The surface this nanobody covers is made mostly of loops, with a few helical residues, and it mixes acidic side chains, exposed backbone and hydrophobic patches. It belongs to a thioredoxin family protein from Microbacteriaceae.

Target: MKIEVLHIDDCPNWEAAGVRVKEALAELGDVSTVVDFRLLSTPDEAARTPFAGSPTISVDGEDLFPSEGRTSDLACRIYFTPDGLAGLPTVQQLIEAIEHHEH

Starting nanobody: QVQLQESGGGLVQAGGSLRLSCAASGRISSNALMGWYRQAPGKERELVATIMSNGYARYADSVRGRFTIARDNAKNTVYLQMNSLNPEDTAVYYCNAADNPLGSDEVYEYWGQGTQVTVSS

All structures and binding outcomes here are computational estimates, and none has been measured. Numbering runs sequentially along each chain, with no antibody scheme. Every swap is in the binder and is compared with the working design, the best one so far.

Introduced into the starting design in trial 1, M52→R and N100→L produce a predicted gain in binding. In CDR2, methionine rested against target G69, whereas arginine forms a salt bridge with target E68 and hydrogen-bonds to the I78 backbone. In CDR3, leucine gives up a bond to the target's R77 backbone but still lies against C76 and I78. Either swap could be responsible, and both enter the working design.

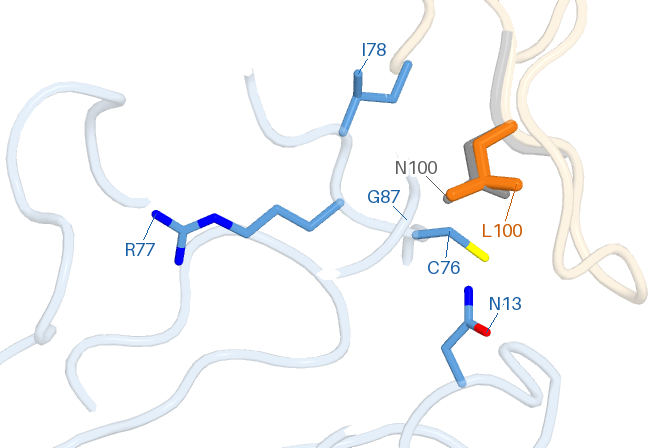
N100→L beside target C76, R77 and I78, with the old side chain gray, the new one orange and target residues blue. Only one of the repeated predictions is pictured each time, with dashes for its possible hydrogen bonds; the text follows the consensus of the predictions, so the two can differ.

In trial 2, N54→Y within CDR2 is predicted to favor binding. Asparagine was bonded to the target's R70 backbone. Tyrosine bonds to the E68 backbone and lies across R70 and T71, while binder L47 picks up target F80. The ring probably helps by covering more of the loop, and it stays.

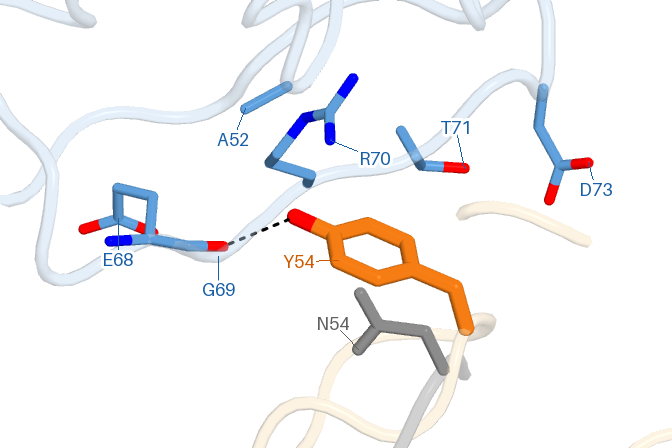
N54→Y with target E68, R70 and T71.

Trial 3 makes L33→K, T50→S and R58→L, and modeling suggests a large loss of affinity. Lysine reaches target E68 but loses leucine's contact with L85. Serine nearly lets go of target F80, though L58 still meets it, and binder R52 trades its I78 backbone bond for one to C76. Putting a charge against hydrophobic I78 and F80 is a plausible cost. The swaps are dropped.

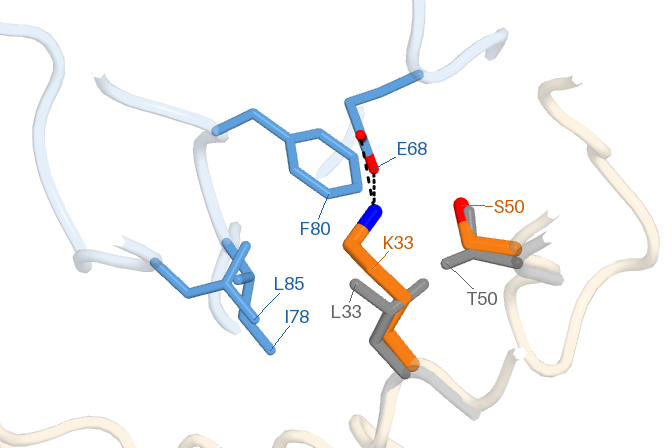
L33→K and T50→S with target E68, I78, F80 and L85.

With N31→Q in trial 4, predicted binding holds steady. Both amides sit against target A75, so the extra length in CDR1 seems to add nothing. The working design keeps asparagine.

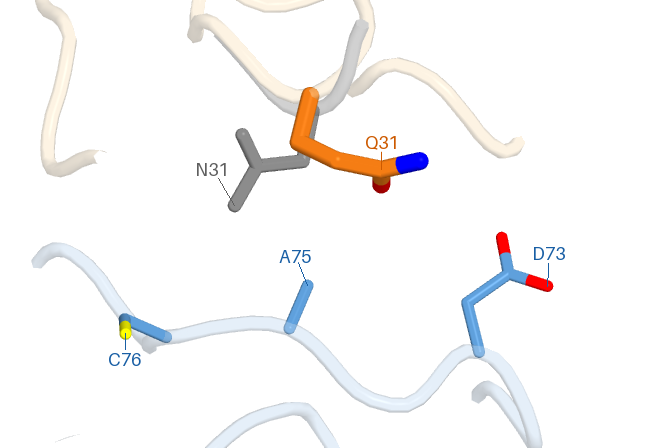
N31→Q with target D73, A75 and C76.

Brought into the working design in trial 5, R52→Y and S53→F produce a predicted loss in binding. Tyrosine keeps the bond to the target's I78 backbone but replaces the E68 salt bridge with a neutral hydrogen bond. Phenylalanine reaches target D73 and A75, where serine had no stable partner. The lost charge pairing may outweigh that added contact, and neither swap is kept.

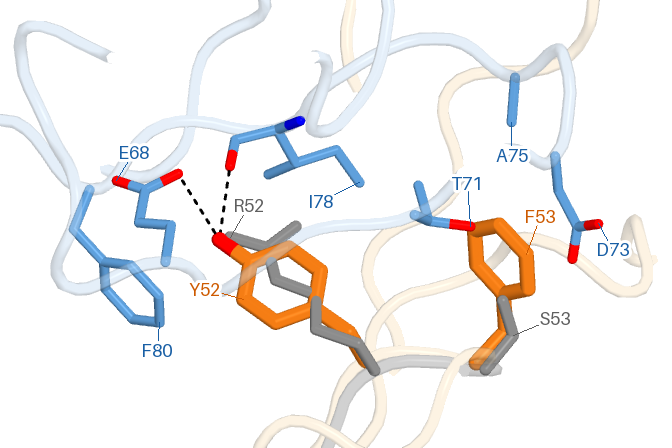
R52→Y and S53→F with target E68, D73, A75 and I78.

In trial 6, L102→H within CDR3 is predicted to disfavor binding. Histidine touches target D10 as leucine did and adds a hydrogen bond to it. The contacts don't explain the loss, so leucine stays without an obvious structural reason.

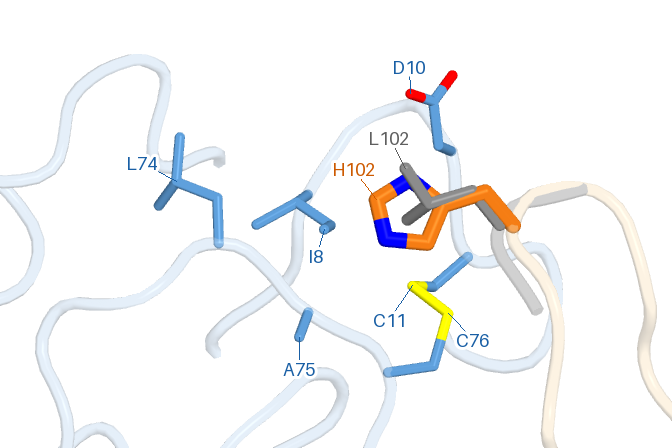
L102→H with target D10, C11 and L74.

Trial 7 pairs N31→S with L100→Y, and the model has the binder losing affinity. Serine only grazes target A75. Tyrosine extends leucine's contacts to target R77 and G87 and bonds to N13, but binder V107 loses target L85. The ring may be displacing its neighbors. Both swaps are set aside.

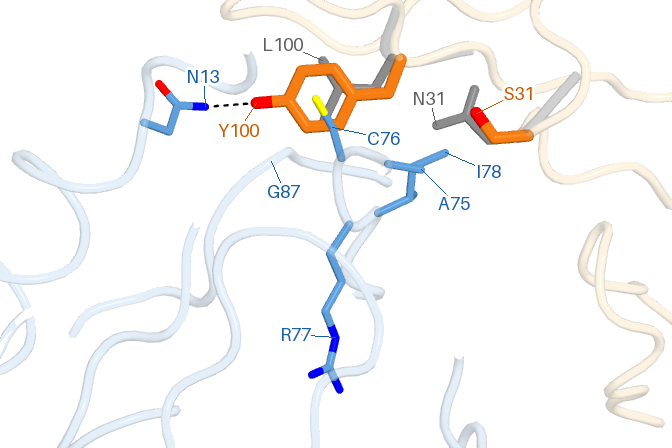
L100→Y and N31→S with target N13, A75, R77 and G87.

With N31→H, L102→Y and D105→I in trial 8, predicted binding improves. Histidine touches target C76 as well as A75. Where leucine met only target D10, tyrosine also covers C11, A75 and C76 and bonds to the L74 backbone. Isoleucine keeps the main-chain bond to target N13 and adds packing against P12 and N13. Each broadens the interface, so none gets sole credit, and all three join the working design.

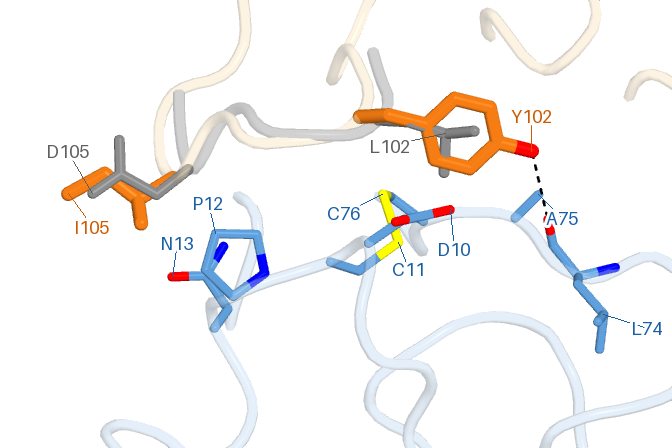
L102→Y and D105→I with target D10, P12, N13, L74 and C76.

Introduced together in trial 9, Y56→D, G103→L and V107→T produce a computed loss in binding. Aspartate gives up tyrosine's packing along target S67 to G69, leaving a backbone bond to E68, whose charge it may repel. L103 retains the backbone bond to target D10. Threonine bonds to the target's L85 backbone but loses valine's hydrophobic contacts with I78 and L85. None is retained.

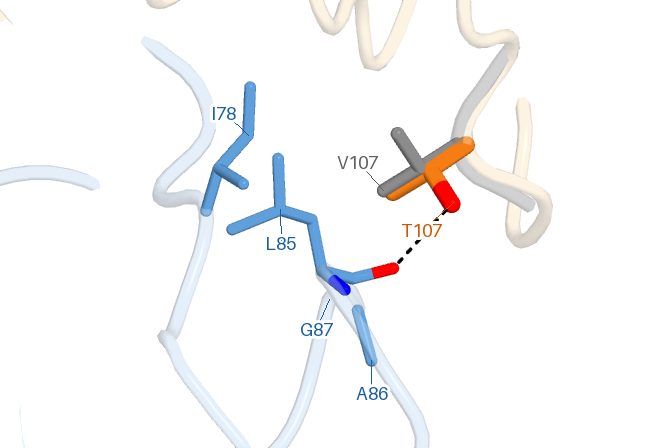
V107→T with target I78, L85 and A86.

In trial 10, Y54→F, Y56→L and Y102→M within the binding loops are expected to disfavor binding. Each tyrosine was hydrogen-bonded to target backbone, and none of the replacements is. Packing shrinks too: F54 keeps only target T71, L56 only E68, and M102 meets just I8 and D10. Hydrophobic bulk alone seems a poor substitute, so the tyrosines remain.

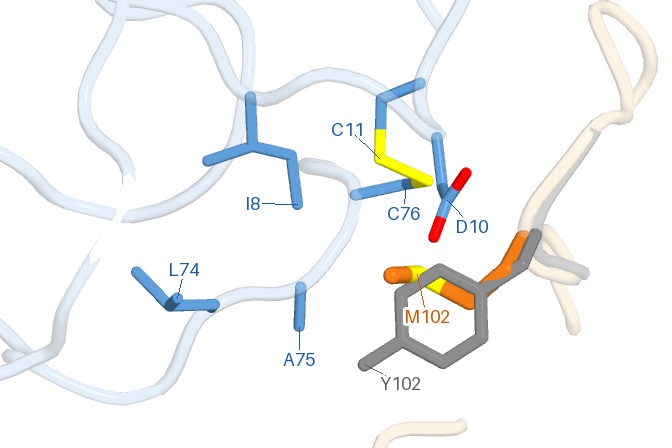
Y102→M with target I8, D10, L74 and C76.

For L100→M and Y102→N in trial 11, modeling suggests that the binder loses affinity. Methionine keeps leucine's contacts and adds target G87. Asparagine preserves the bond to the target's L74 backbone but leaves C11, A75 and C76, hinting that the ring's coverage matters beyond that bond. The pair is discarded.

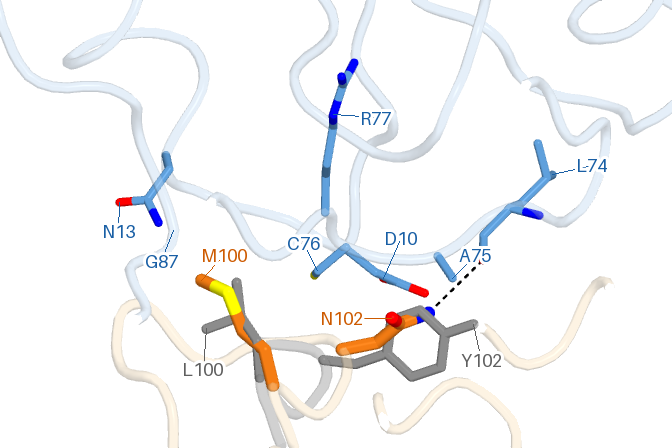
Y102→N and L100→M with target D10, L74, C76 and G87.

With H31→N, R52→K and Y54→N in trial 12, predicted binding weakens sharply. N31 loses target C76, and N54 only brushes R70 and T71. Lysine, though still positive, bonds to the target's E68 backbone in place of arginine's salt bridge and I78 bond. Arginine's broad guanidinium group seems better able to span both partners. The working design is unchanged.

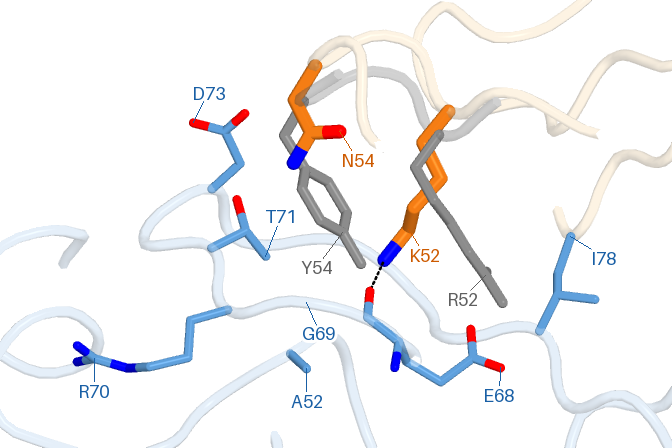
Y54→N and R52→K with target E68, R70, T71 and I78.

Placed in the working design in trial 13, L33→F, R52→W and R58→K produce a large predicted loss in binding. F33 meets the same target residues as leucine, while K58 almost leaves target F80. Tryptophan lies against target E68 and F80 but makes neither of arginine's polar links, which again points to position 52. All are dropped.

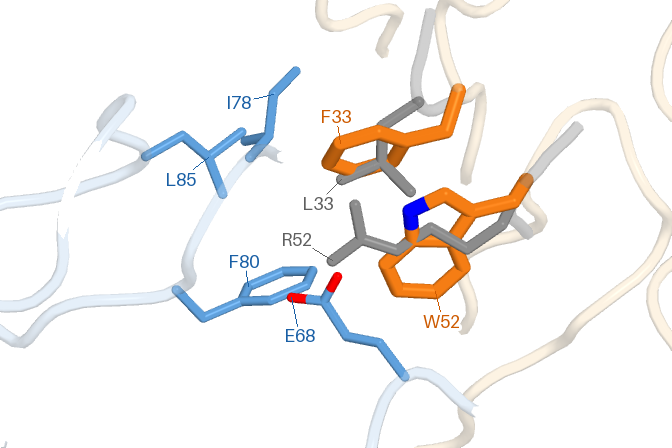
L33→F and R52→W with target E68, I78, F80 and L85.

In trial 14, H31→R, Y54→S and D99→F are predicted to disfavor binding strongly. Arginine gains a salt bridge with target D73 but loses C76, and residue 99 hardly reaches target I78 in either form. Serine holds none of tyrosine's contacts, a likely cost since trial 2 showed the value of that ring. Nothing carries forward.

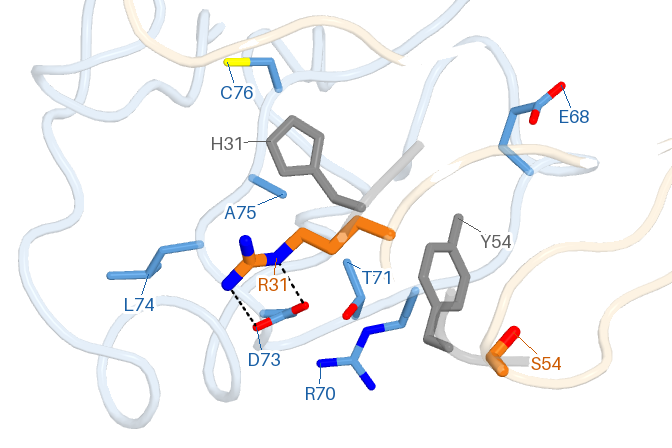
H31→R and Y54→S with target E68, R70, D73 and C76.

After R58→N and G103→S in trial 15, modeling suggests that the binder retains its affinity. Asparagine lets go of target F80, so that arginine contact looks dispensable. Serine keeps glycine's bond to target D10, which runs between backbones and needs no side chain. With no gain, the working design stands.

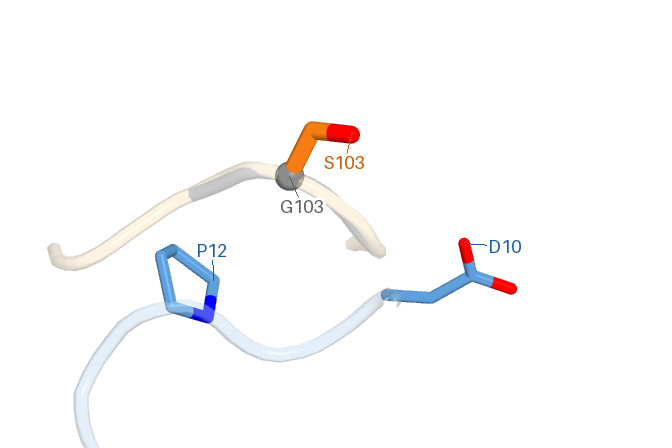
G103→S with target D10 and P12.

With L33→I and L100→F in trial 16, computed binding weakens greatly. Isoleucine loses target L85, phenylalanine adds target R77 and G87, and binder Y54 slips off target R70. Both swaps stay hydrophobic, so shape may be the issue. The leucines are kept.

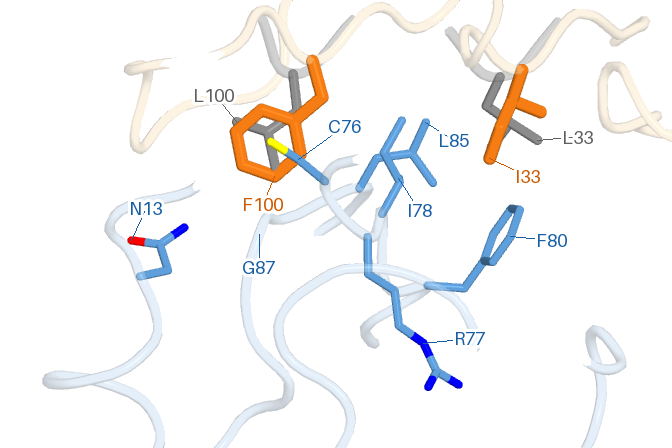
L100→F and L33→I with target R77, I78, L85 and G87.

Introduced in trial 17, Y54→W, L100→Y and G103→S produce a large predicted loss in binding. Tryptophan shifts toward target A52 and A75, keeping T71 but losing R70 and the E68 backbone bond. Y100 adds target G87, while S103 loses the D10 bond it held in trial 15. The larger rings may be unseating the loops, and the set is rejected.

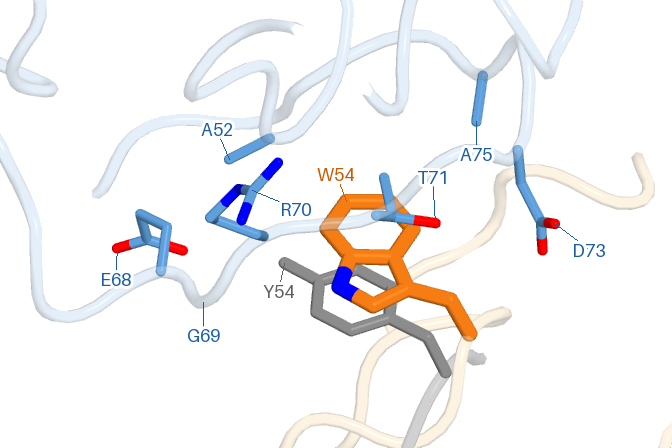
Y54→W with target A52, E68, T71 and A75.

In trial 18, Y56→H, P101→V and Y102→R within CDR2 and CDR3 are expected to disfavor binding heavily. Histidine keeps the bond to the target's S67 backbone with less packing. Valine loses proline's faint touch on target C76 and may loosen the loop. Arginine forms a salt bridge with target D10 but abandons C11, A75 and C76. None is adopted.

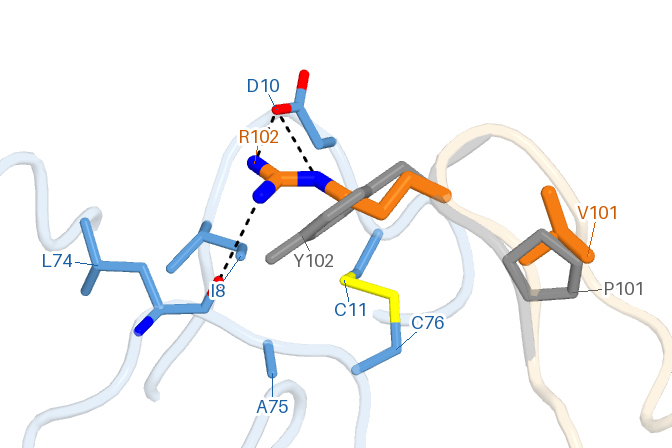
Y102→R and P101→V with target D10, C11, A75 and C76.

Trial 19 combines L33→G with L100→V, and modeling suggests a large loss of affinity. The leucines together covered target C76, I78, F80 and L85, and shrinking both plausibly removes that support. The modeled complex is too uncertain to assign new contacts, and the swaps are dropped.

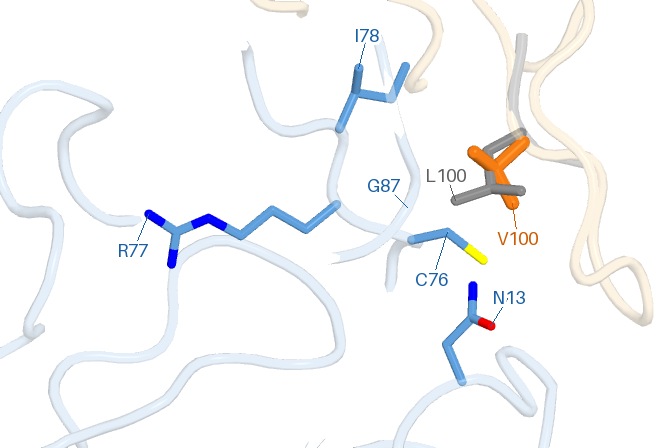
L100→V with target C76, R77 and I78.

The best design overall is the one from trial 8, carrying N31→H, M52→R, N54→Y, N100→L, L102→Y and D105→I. It is predicted to bind far better than the start, with a confidently modeled interface.

Final nanobody: QVQLQESGGGLVQAGGSLRLSCAASGRISSHALMGWYRQAPGKERELVATIRSYGYARYADSVRGRFTIARDNAKNTVYLQMNSLNPEDTAVYYCNAADLPYGSIEVYEYWGQGTQVTVSS

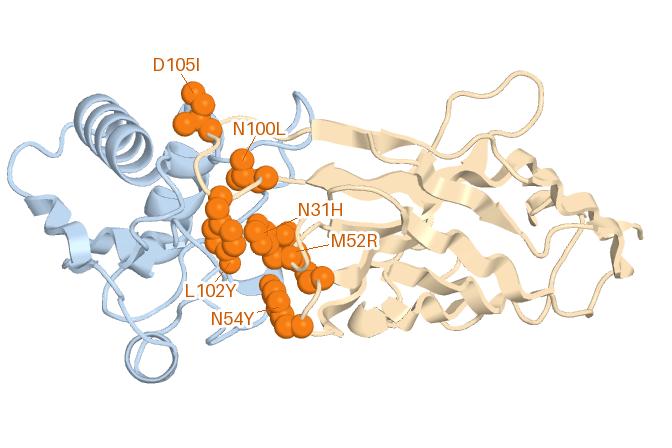
The final complex, with the target pale blue, the binder pale orange and side chains that differ from the start as orange spheres.

For this target, the predictions favor aliphatic side chains on the patch formed by C76, I78, F80 and L85, supplied by binder L33, L100 and V107. They favor arginine at binder position 52, linking target E68 to the I78 backbone. They also favor tyrosines at 54, 56 and 102, each covering a stretch of the target while hydrogen-bonding to its backbone. Binder H31 and I105 add packing at the edges, while 58 and 103 look more tolerant. Only Y54 is shown to help by a single swap, so the other preferences are inferred from grouped changes.

The predictions argue against charging or shrinking the hydrophobic center, putting rings at 100, or replacing R52 or those tyrosines. They also caution against trading broad packing for a new salt bridge, since designs that gain one to target D10 or D73 while losing other contacts fare much worse.